# Reshaping a minibinder against a CopG family regulator

The starting design was a 91-residue minibinder with three helices, modelled against a CopG family transcriptional regulator from a Candidatus Lokiarchaeota archaeon. All structures and outcomes here were computed, and none came from an assay.

Target sequence, possibly a single domain: MVEKEEETQKKRITVGLDDFDHKVVNKMAINRKLSLSEVVRTIVHQWIEYNPDLLKKNYDIDFKEITDELRQESYEISLDKSLKSFEKEIIKELPEFFELVESISTEDLADHFDVDTRVIKRIMFIHGKEIKKQGLNLKLKNNVIYKEMD

Starting binder: SKLEELIPEVFALEDRVLEIRQTGKLDQKLLEKFEEIAAEYKVVKAEAEEAINNRDPDSEEENVAAFQLWLAQELVDSSLKRLSEVFAWNQ

Predicted starting complex, target first:
């Protein structure tokens, strides 16, 4: 079953760059000691921040409306205690994952499952009982998840 | 919590800056308010992180509160980062 999981996935876009742009981005990445994706993310972020008037005038995009949407989404997430099916699937995979790894940051675990970090935090804070049902004793401190022996 | 009390101030500042950014220049009073909030947030954030770390992990109530506190931190972090970039560009 294919579901719309806009709130659960890391926001990704795949783009092709022409040769000139690709060479420029590569050289920026080397000079700044960053990955290609980090460079592209920085460029996009800076362009958006620098052009609020253009975005409003030419595209009818209002930063306040975007900000209000983000605030509302965060509020709705904070109220939802339900266990989602995709969260159950992640939890079922944790025992196997932690047989290979003793600790991992919440951000790296979120990257592994290709989800937003909020999903991992929600699983750890709200669904800790479901993790224990899988036979795992995980702890979270300073954004690091580690396995604790029984 | 102190973080929950700070959130309305951060949102009010962000709304004012976004409005003024389209119609005029940022003034010294807004920059001073931003600096005040950012400094207060550093202390409040550290206290929130400690509270999250010291919660009873078997308490559903404390876990829900910790998650809500973490979400509030993420929202404030995002707003303050955006504000910092706005003031840096308009110096």
């Amino acid at each position: 079953m294919v579901e719309k999981e806009e709130e659960t996935q890391k926001k990704r876009i795949t783009v092709g760059l022409d040769d000139f742009d690709h060479k420029v981005v590569n050289k920026m990445a080397i000079n700044r000691k960053l990955s290609l994706s980090e460079v592209v993310r920085t460029i996009v972020h800076q362009w958006i921040e620098y052009n609020p008037d253009l975005l409003k005038k030419n595209y009818d995009i209002d930063f306040k409306e975007i900000t209000d949407e983000l605030r509302q989404e965060s509020y709705e997430i904070s109220l939802d205690k339900s266990l989602k099916s995709f969260e159950k699937e992640i939890i079922k995979e944790l025992p196997e994952f932690f047989e290979l790894v003793e600790s991992i940051s919440t951000e790296d675990l979120a990257d592994h499952f290709d989800v937003d970090t909020r999903v991992i935090k929600r699983i750890m804070f709200i669904h800790g009982k479901e993790i224990k049902k899988q036979g795992l004793n995980l702890k979270l401190k300073n954004n690091v998840i580690y396995k604790e022996m029984d | 919590s102190k973080l929950e009390e700070l959130i309305p101030e951060v949102f009010a500042l962000e709304d004012r800056v976004l409005e003024i950014r389209q119609t005029g220049k940022l003034d010294q009073k807004l920059l001073e308010k931003f600096e005040e909030i950012a400094a207060e947030y550093k202390v409040v954030k550290a206290e929130a992180e400690e509270a999250i770390n010291n919660r009873d992990p078997d308490s559903e109530e404390e876990n829900v509160a910790a998650f809500q506190l973490w979400l509030a931190q993420e929202l404030v972090d995002s707003s303050l980062k955006r504000l910092s970039e706005v003031f840096a560009w308009n110096q």

On binder helix 1, F11, E14 and D15 gathered around target R71, while L18 lay against target F63. The end of helix 2 and the following loop reached target F125, K132, K141 and N142. Helix 3 set F67, W70 and L71 against a surface including target I77, R118, K121 and F125, then ran on toward target H45, E49 and Y50.

Each trial made replacements in the current lead, the best design up to that point.

## Along helix 3

Trial 1 made F67K/E85T, and the binder was predicted to hold the target about as well as the starting design. F67 had nestled among target I77, K121, R122, F125 and I126, whereas lysine kept only I126. T85 still touched target H45 but lost the hydrogen bond. The binder shifted, and its E49 took over from N53 at target K141 and N142, perhaps compensating. Neither replacement was kept.

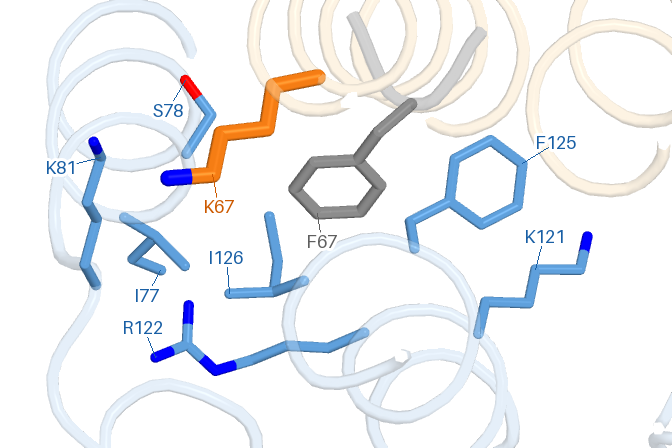
F67K near target I77, F125 and I126, with the old side chain gray, the new one orange and target residues blue. Here and below, any dashes link polar atoms that lie close in one sampled model; only those that persist from model to model count as bonds in the text.

Trial 2 assessed Q68R/R82Q, whose computed binding was on par with the current lead. Position 68 only grazed the target with either side chain. Q82 gave up the salt bridge to target E49, suggesting that this charge pair was dispensable here. The lead stood.

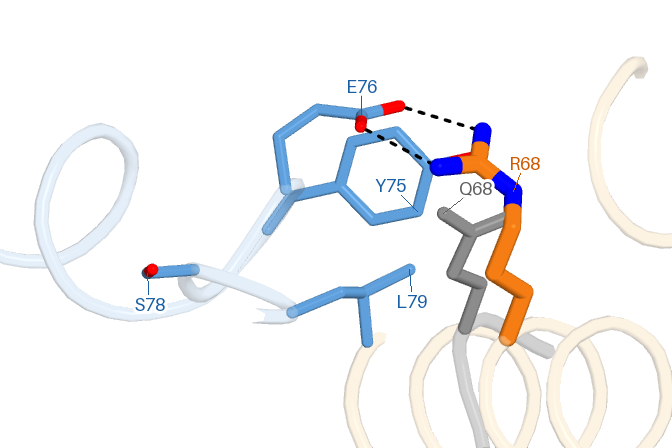
Q68R beside target Y75, S78 and L79.

In trial 3, D58E/E74N produced modelled binding roughly equivalent to that of the current lead. The longer acid at position 58 preserved the salt bridge to target K132, while N74 merely brushed target R118, against which E74 had rested. The pair was not adopted.

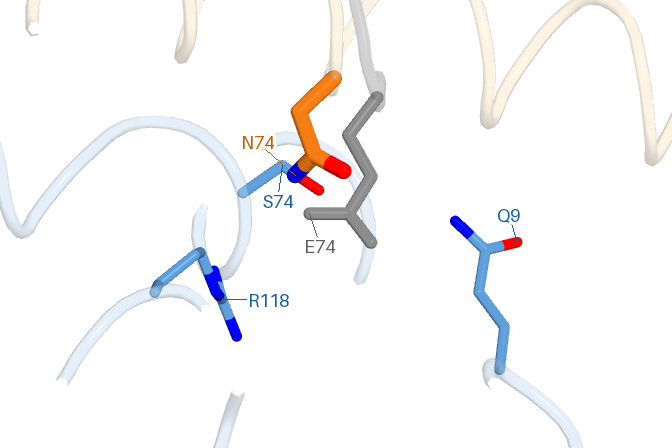
E74N with target S74 and R118.

When the binder took on V64D/W70E/W89Y in trial 4, its predicted engagement was impaired. V64 had contacted target K81, W70 had covered target T117, R118 and K121, and W89 had met target Y50. No reliable pose emerged, so the new contacts were unknown. Lysine and arginine have long hydrocarbon stems, and acids may have been poor substitutes for nonpolar packing against them. The variant was dropped.

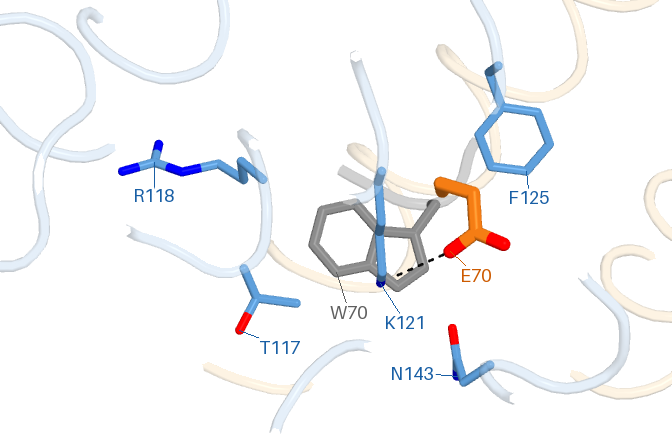
W70E and target T117, R118 and K121.

Trial 5 introduced L18E/W70F, which seemed to help binding in the prediction. E18 still lay against target F63. The smaller ring of F70 kept target R118 and K121 but let go of T117, and binder N53 gained packing against target N142. These modest differences did not clearly explain the gain, and neither replacement was tested alone. Both were carried forward in the new lead.

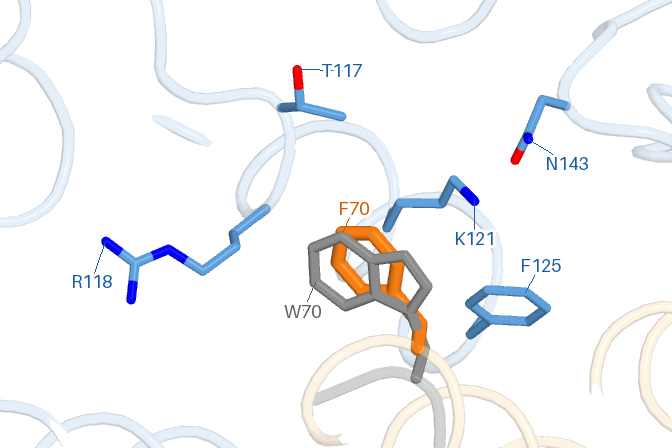
W70F among target T117, R118 and K121.

With N53A/V64I/L71E, in trial 6, the binder was predicted to bind far more loosely than the current lead. It could not be placed with confidence. Alanine lacks the amide through which N53 could hydrogen-bond to target N142, and glutamate put a charge where L71 had fitted against target I77, S78 and R118. Either could have been costly, and V64I could not be judged separately. None was kept.

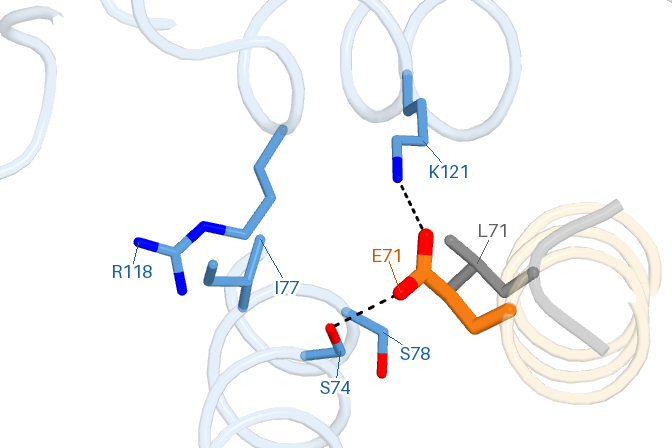
L71E with target I77, S78 and R118.

## Around target R71 and R118

The variant in trial 7 was E74D/L75Q, and its expected binding roughly matched the current lead. In that lead, E74 formed a salt bridge with target R118 and L75 leaned on target S74. Both new side chains made only glancing contact, so these positions appeared to bear little load. The lead was unchanged.

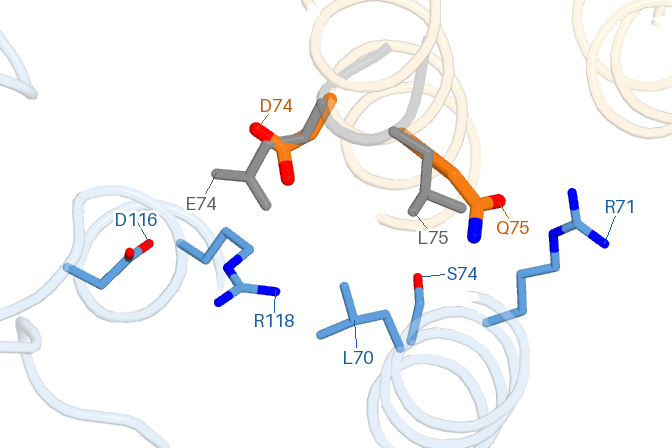
E74D/L75Q near target R71, S74 and R118.

Compared with the current lead, E14D/E60D/V64A in trial 8 gave looser predicted binding. Aspartate is one carbon shorter than glutamate, and D14 lost the salt bridge to target R71. A64 scarcely reached target K81, which valine had contacted. D60 found a salt bridge to target K129, apparently too little to offset the losses, and the set was discarded.

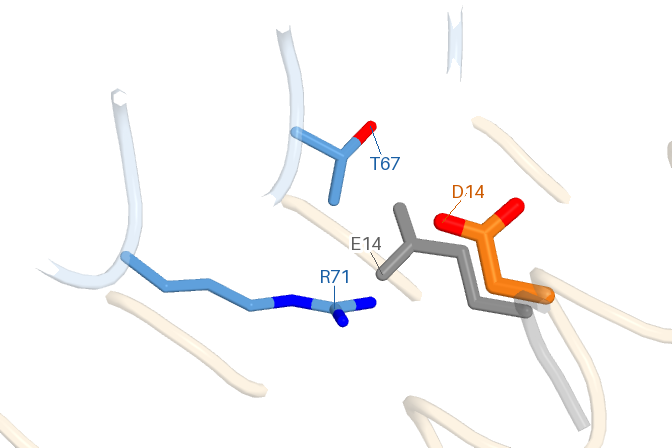
E14D beside target T67 and R71.

Once the binder carried N63P/F70Q/L75M, in trial 9, its modelled engagement was severely impaired. No dependable pose remained. N63 had rested on target F125, F70 on target R118 and K121, and L75 on target S74. Proline may have disturbed helix 3, and glutamine offered no aromatic face, but their effects could not be separated. The lead stayed.

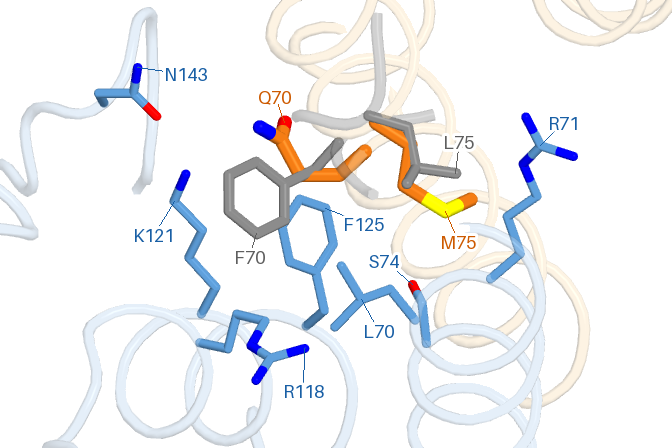
F70Q/L75M with target S74, R118 and K121.

Trial 10 brought F11K/F70Q/L71G, which appeared to hurt computed binding badly. K11 formed a salt bridge with target D68 but placed a positive charge beside target R71, whose bridges to binder E14 and D15 disappeared. Q70 hydrogen-bonded to target K121, while G71 lost the leucine's packing. Charge repulsion and a flexible glycine within a helix plausibly outweighed the new polar contacts. All were rejected.

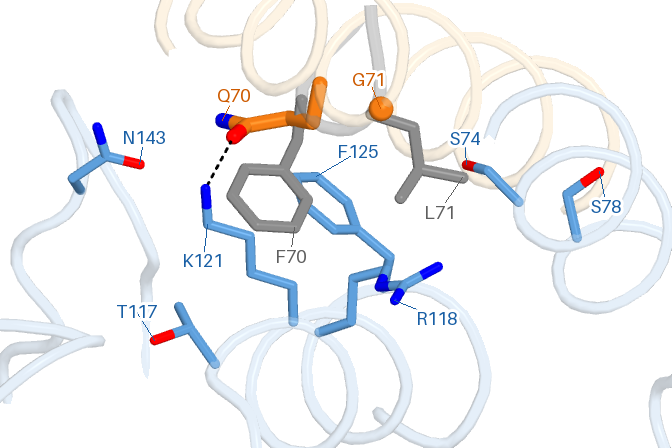
F70Q/L71G near target S74, S78, R118 and K121.

## The target F125 patch and the flanks of the site

For E18K/R55Y/R82K, in trial 11, the prediction was much looser binding. E18 had touched target F63 and R55 had lain against target F125, while R82 made only marginal contact in the current lead. Without a trustworthy pose for the variant, the contacts did not explain the loss. It was set aside.

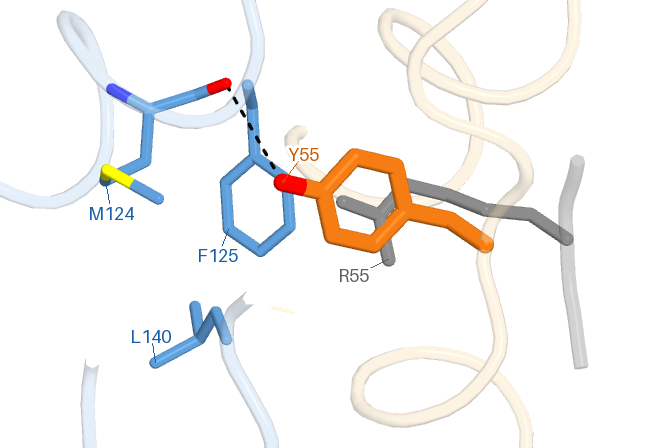
R55Y with target M124, F125 and L140.

Trial 12 examined F70I/E74D/E85R, whose modelled binding was weaker than that of the current lead. I70 lost target R118 but touched K121 and F125, and D74 paired with target K121. R85 left target H45 for a salt bridge with E38, close to the target's positive R41. The binder shifted, and its F11 and E14 lost their hold on target R71, so the new salt bridges may have come at the expense of existing contacts. The lead was retained.

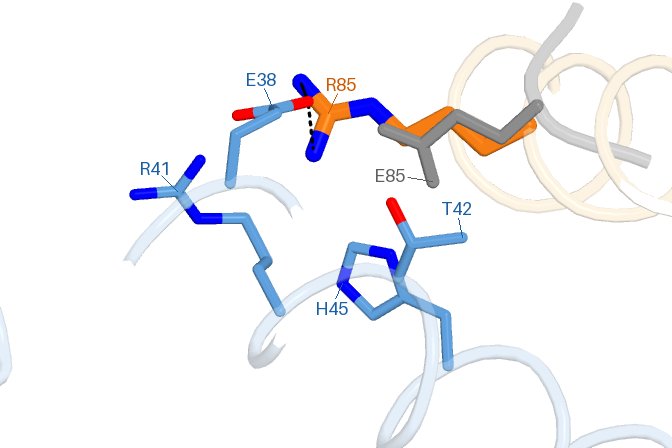
E85R near target E38, R41 and H45, with the old binder laid onto the new pose.

In trial 13, D58P/A66E produced far looser computed binding than the current lead. P58 lost a faint contact with target K132. E66 still touched target F125, as alanine had, but binder I52 and R55 came away from that ring. A larger, charged side chain may have crowded the patch, or proline may have reshaped the loop. Neither was kept.

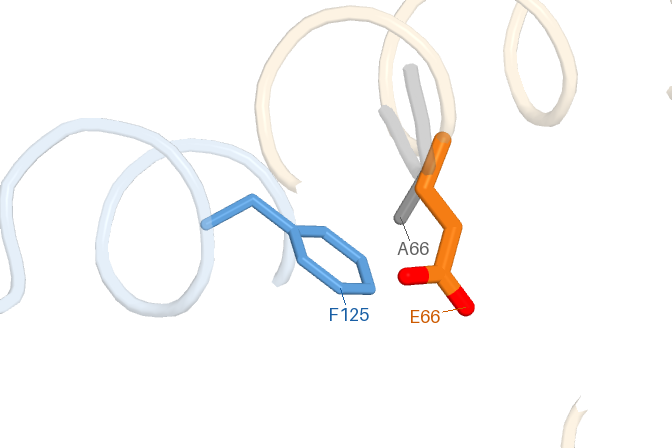
A66E against target F125.

With F11A/E18R in place for trial 14, engagement was predicted to be largely preserved. A11 no longer reached target R71, and binder E14 and D15 lost their salt bridges to it. However, binder I7 now met that arginine, and R18 paired with target E49 while staying on F63. Gains and losses may have balanced, and the lead did not change.

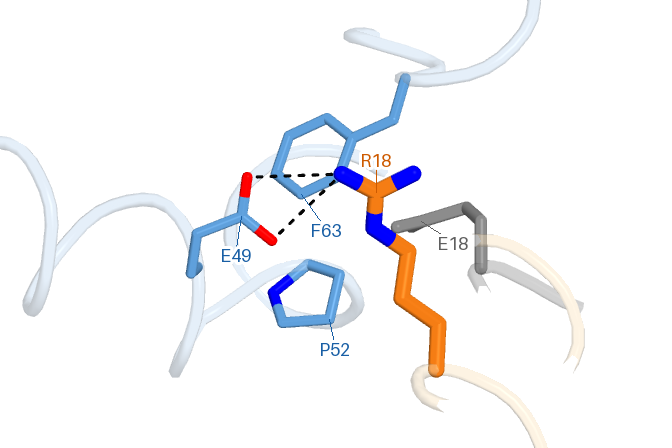
E18R with target E49, P52 and F63.

## The middle of helix 3 and the target F63 patch

Trial 15 tested E60W/F70Q, which seemed very damaging to predicted binding. The model settled on no convincing pose. E60 had only skimmed target K81, whereas F70 had lain along target R118 and K121. Trials 9, 10 and 15 all paired F70Q with a large loss, pointing to a need for the ring, although other replacements always accompanied it. The variant was dropped.

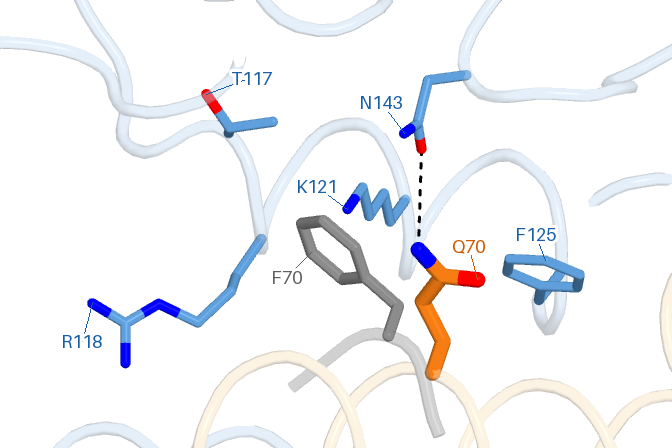
F70Q beside target R118, K121 and F125.

Carrying F67V/V86R in trial 16, the binder was expected to bind much like the current lead. Valine reduced the broad contacts of F67 to target K81 and I126, and position 86 remained at the fringe of target E49. As in trial 1, the binder shifted and found other contacts, including a hydrogen bond from its K45 to target N143, which may have masked the loss. The lead stood.

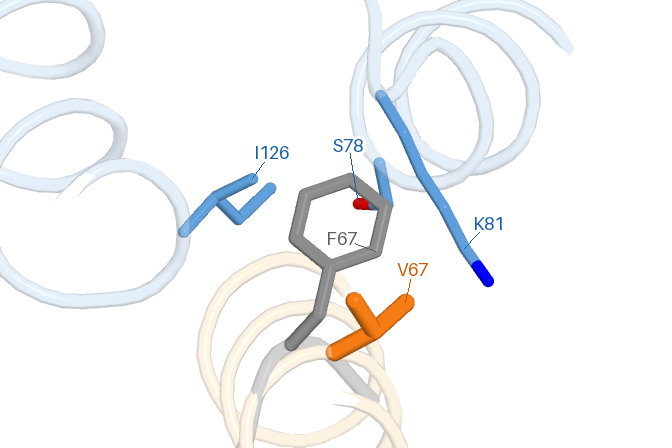
F67V near target S78, K81 and I126, with the old binder laid onto the new pose.

Trial 17 assessed F70W/S79D, and its computed binding was stronger than that of the current lead. The restored tryptophan regained target T117 while keeping R118 and K121. Position 79 had no lasting target contact before or after. On helix 1, F11 and E18 gained hydrogen bonds to target R71 and K64 respectively, though binder D15 lost its bridge to K64. The larger ring, an indirect effect of D79, or both could have been responsible. This became the current lead.

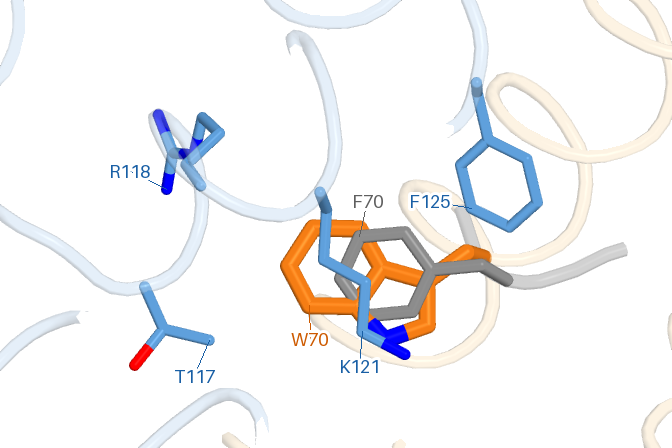
F70W among target T117, R118 and K121.

Against that lead, E18L/L30Q/F34Y in trial 18 produced tighter predicted binding. L18 kept the packing on target F63 and K64 but gave up the glutamate's hydrogen bonds to target K64 and T67. Positions 30 and 34 had no persistent target contact in either form, and binder R82 gained a hydrogen bond to target H45. Direct contacts did not account for the improvement, which might have involved packing within the binder. All three replacements were kept.

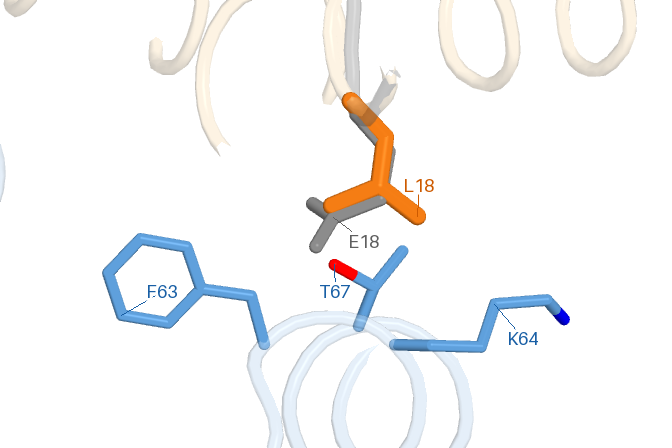
E18L beside target F63, K64 and T67.

## The whole interface

The design from trial 18 was the best overall, with far better predicted binding than the start and a confidently modelled interface.

Final binder: SKLEELIPEVFALEDRVLEIRQTGKLDQKQLEKYEEIAAEYKVVKAEAEEAINNRDPDSEEENVAAFQLWLAQELVDSDLKRLSEVFAWNQ

Because positions 18 and 70 had returned to their original residues, it differed from the start only by L30Q/F34Y/S79D. None of these made steady contact with the target, so their combined effect was presumably indirect. The end of helix 3 was more broadly engaged, with V86 against target H45, Q46, E49 and Y50, and W89 against target M28, R32, T42 and Q46.

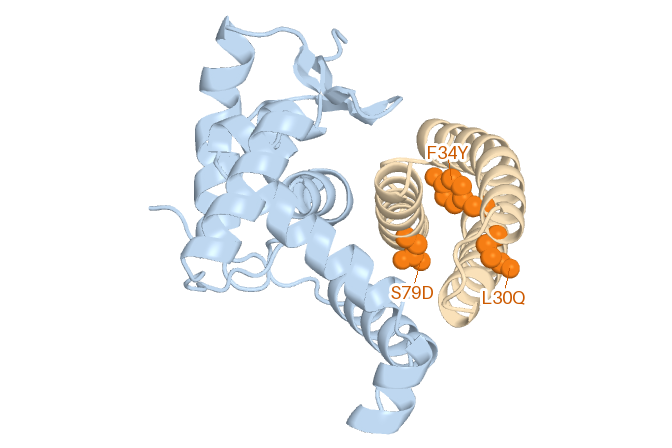
The final complex, with the target pale blue, the binder pale orange and side chains that differ from the start as orange spheres.

Since replacements always came in groups, the preferences at single positions remained inferences. The predictions favored an aromatic residue, tryptophan or phenylalanine, at binder position 70 against target R118 and K121, with leucine beside it at 71. They also favored a small A66 with I52 and R55 around target F125, and glutamate at 14 to reach target R71, although that bridge could be lost when other contacts formed. Position 18 accepted leucine, glutamate or arginine against target F63. Positions 67, 74 and 75 tolerated some change, with a shifted pose when F67 was replaced.

The predictions disfavored variants with glutamine or glutamate at 70, glutamate or glycine at 71, aspartate or alanine at 64, lysine at 11, or proline at 58 or 63, as well as the one with glutamate at 66. Overall, they favored preserving the nonpolar face of helix 3, even where it met the target's positively charged side chains.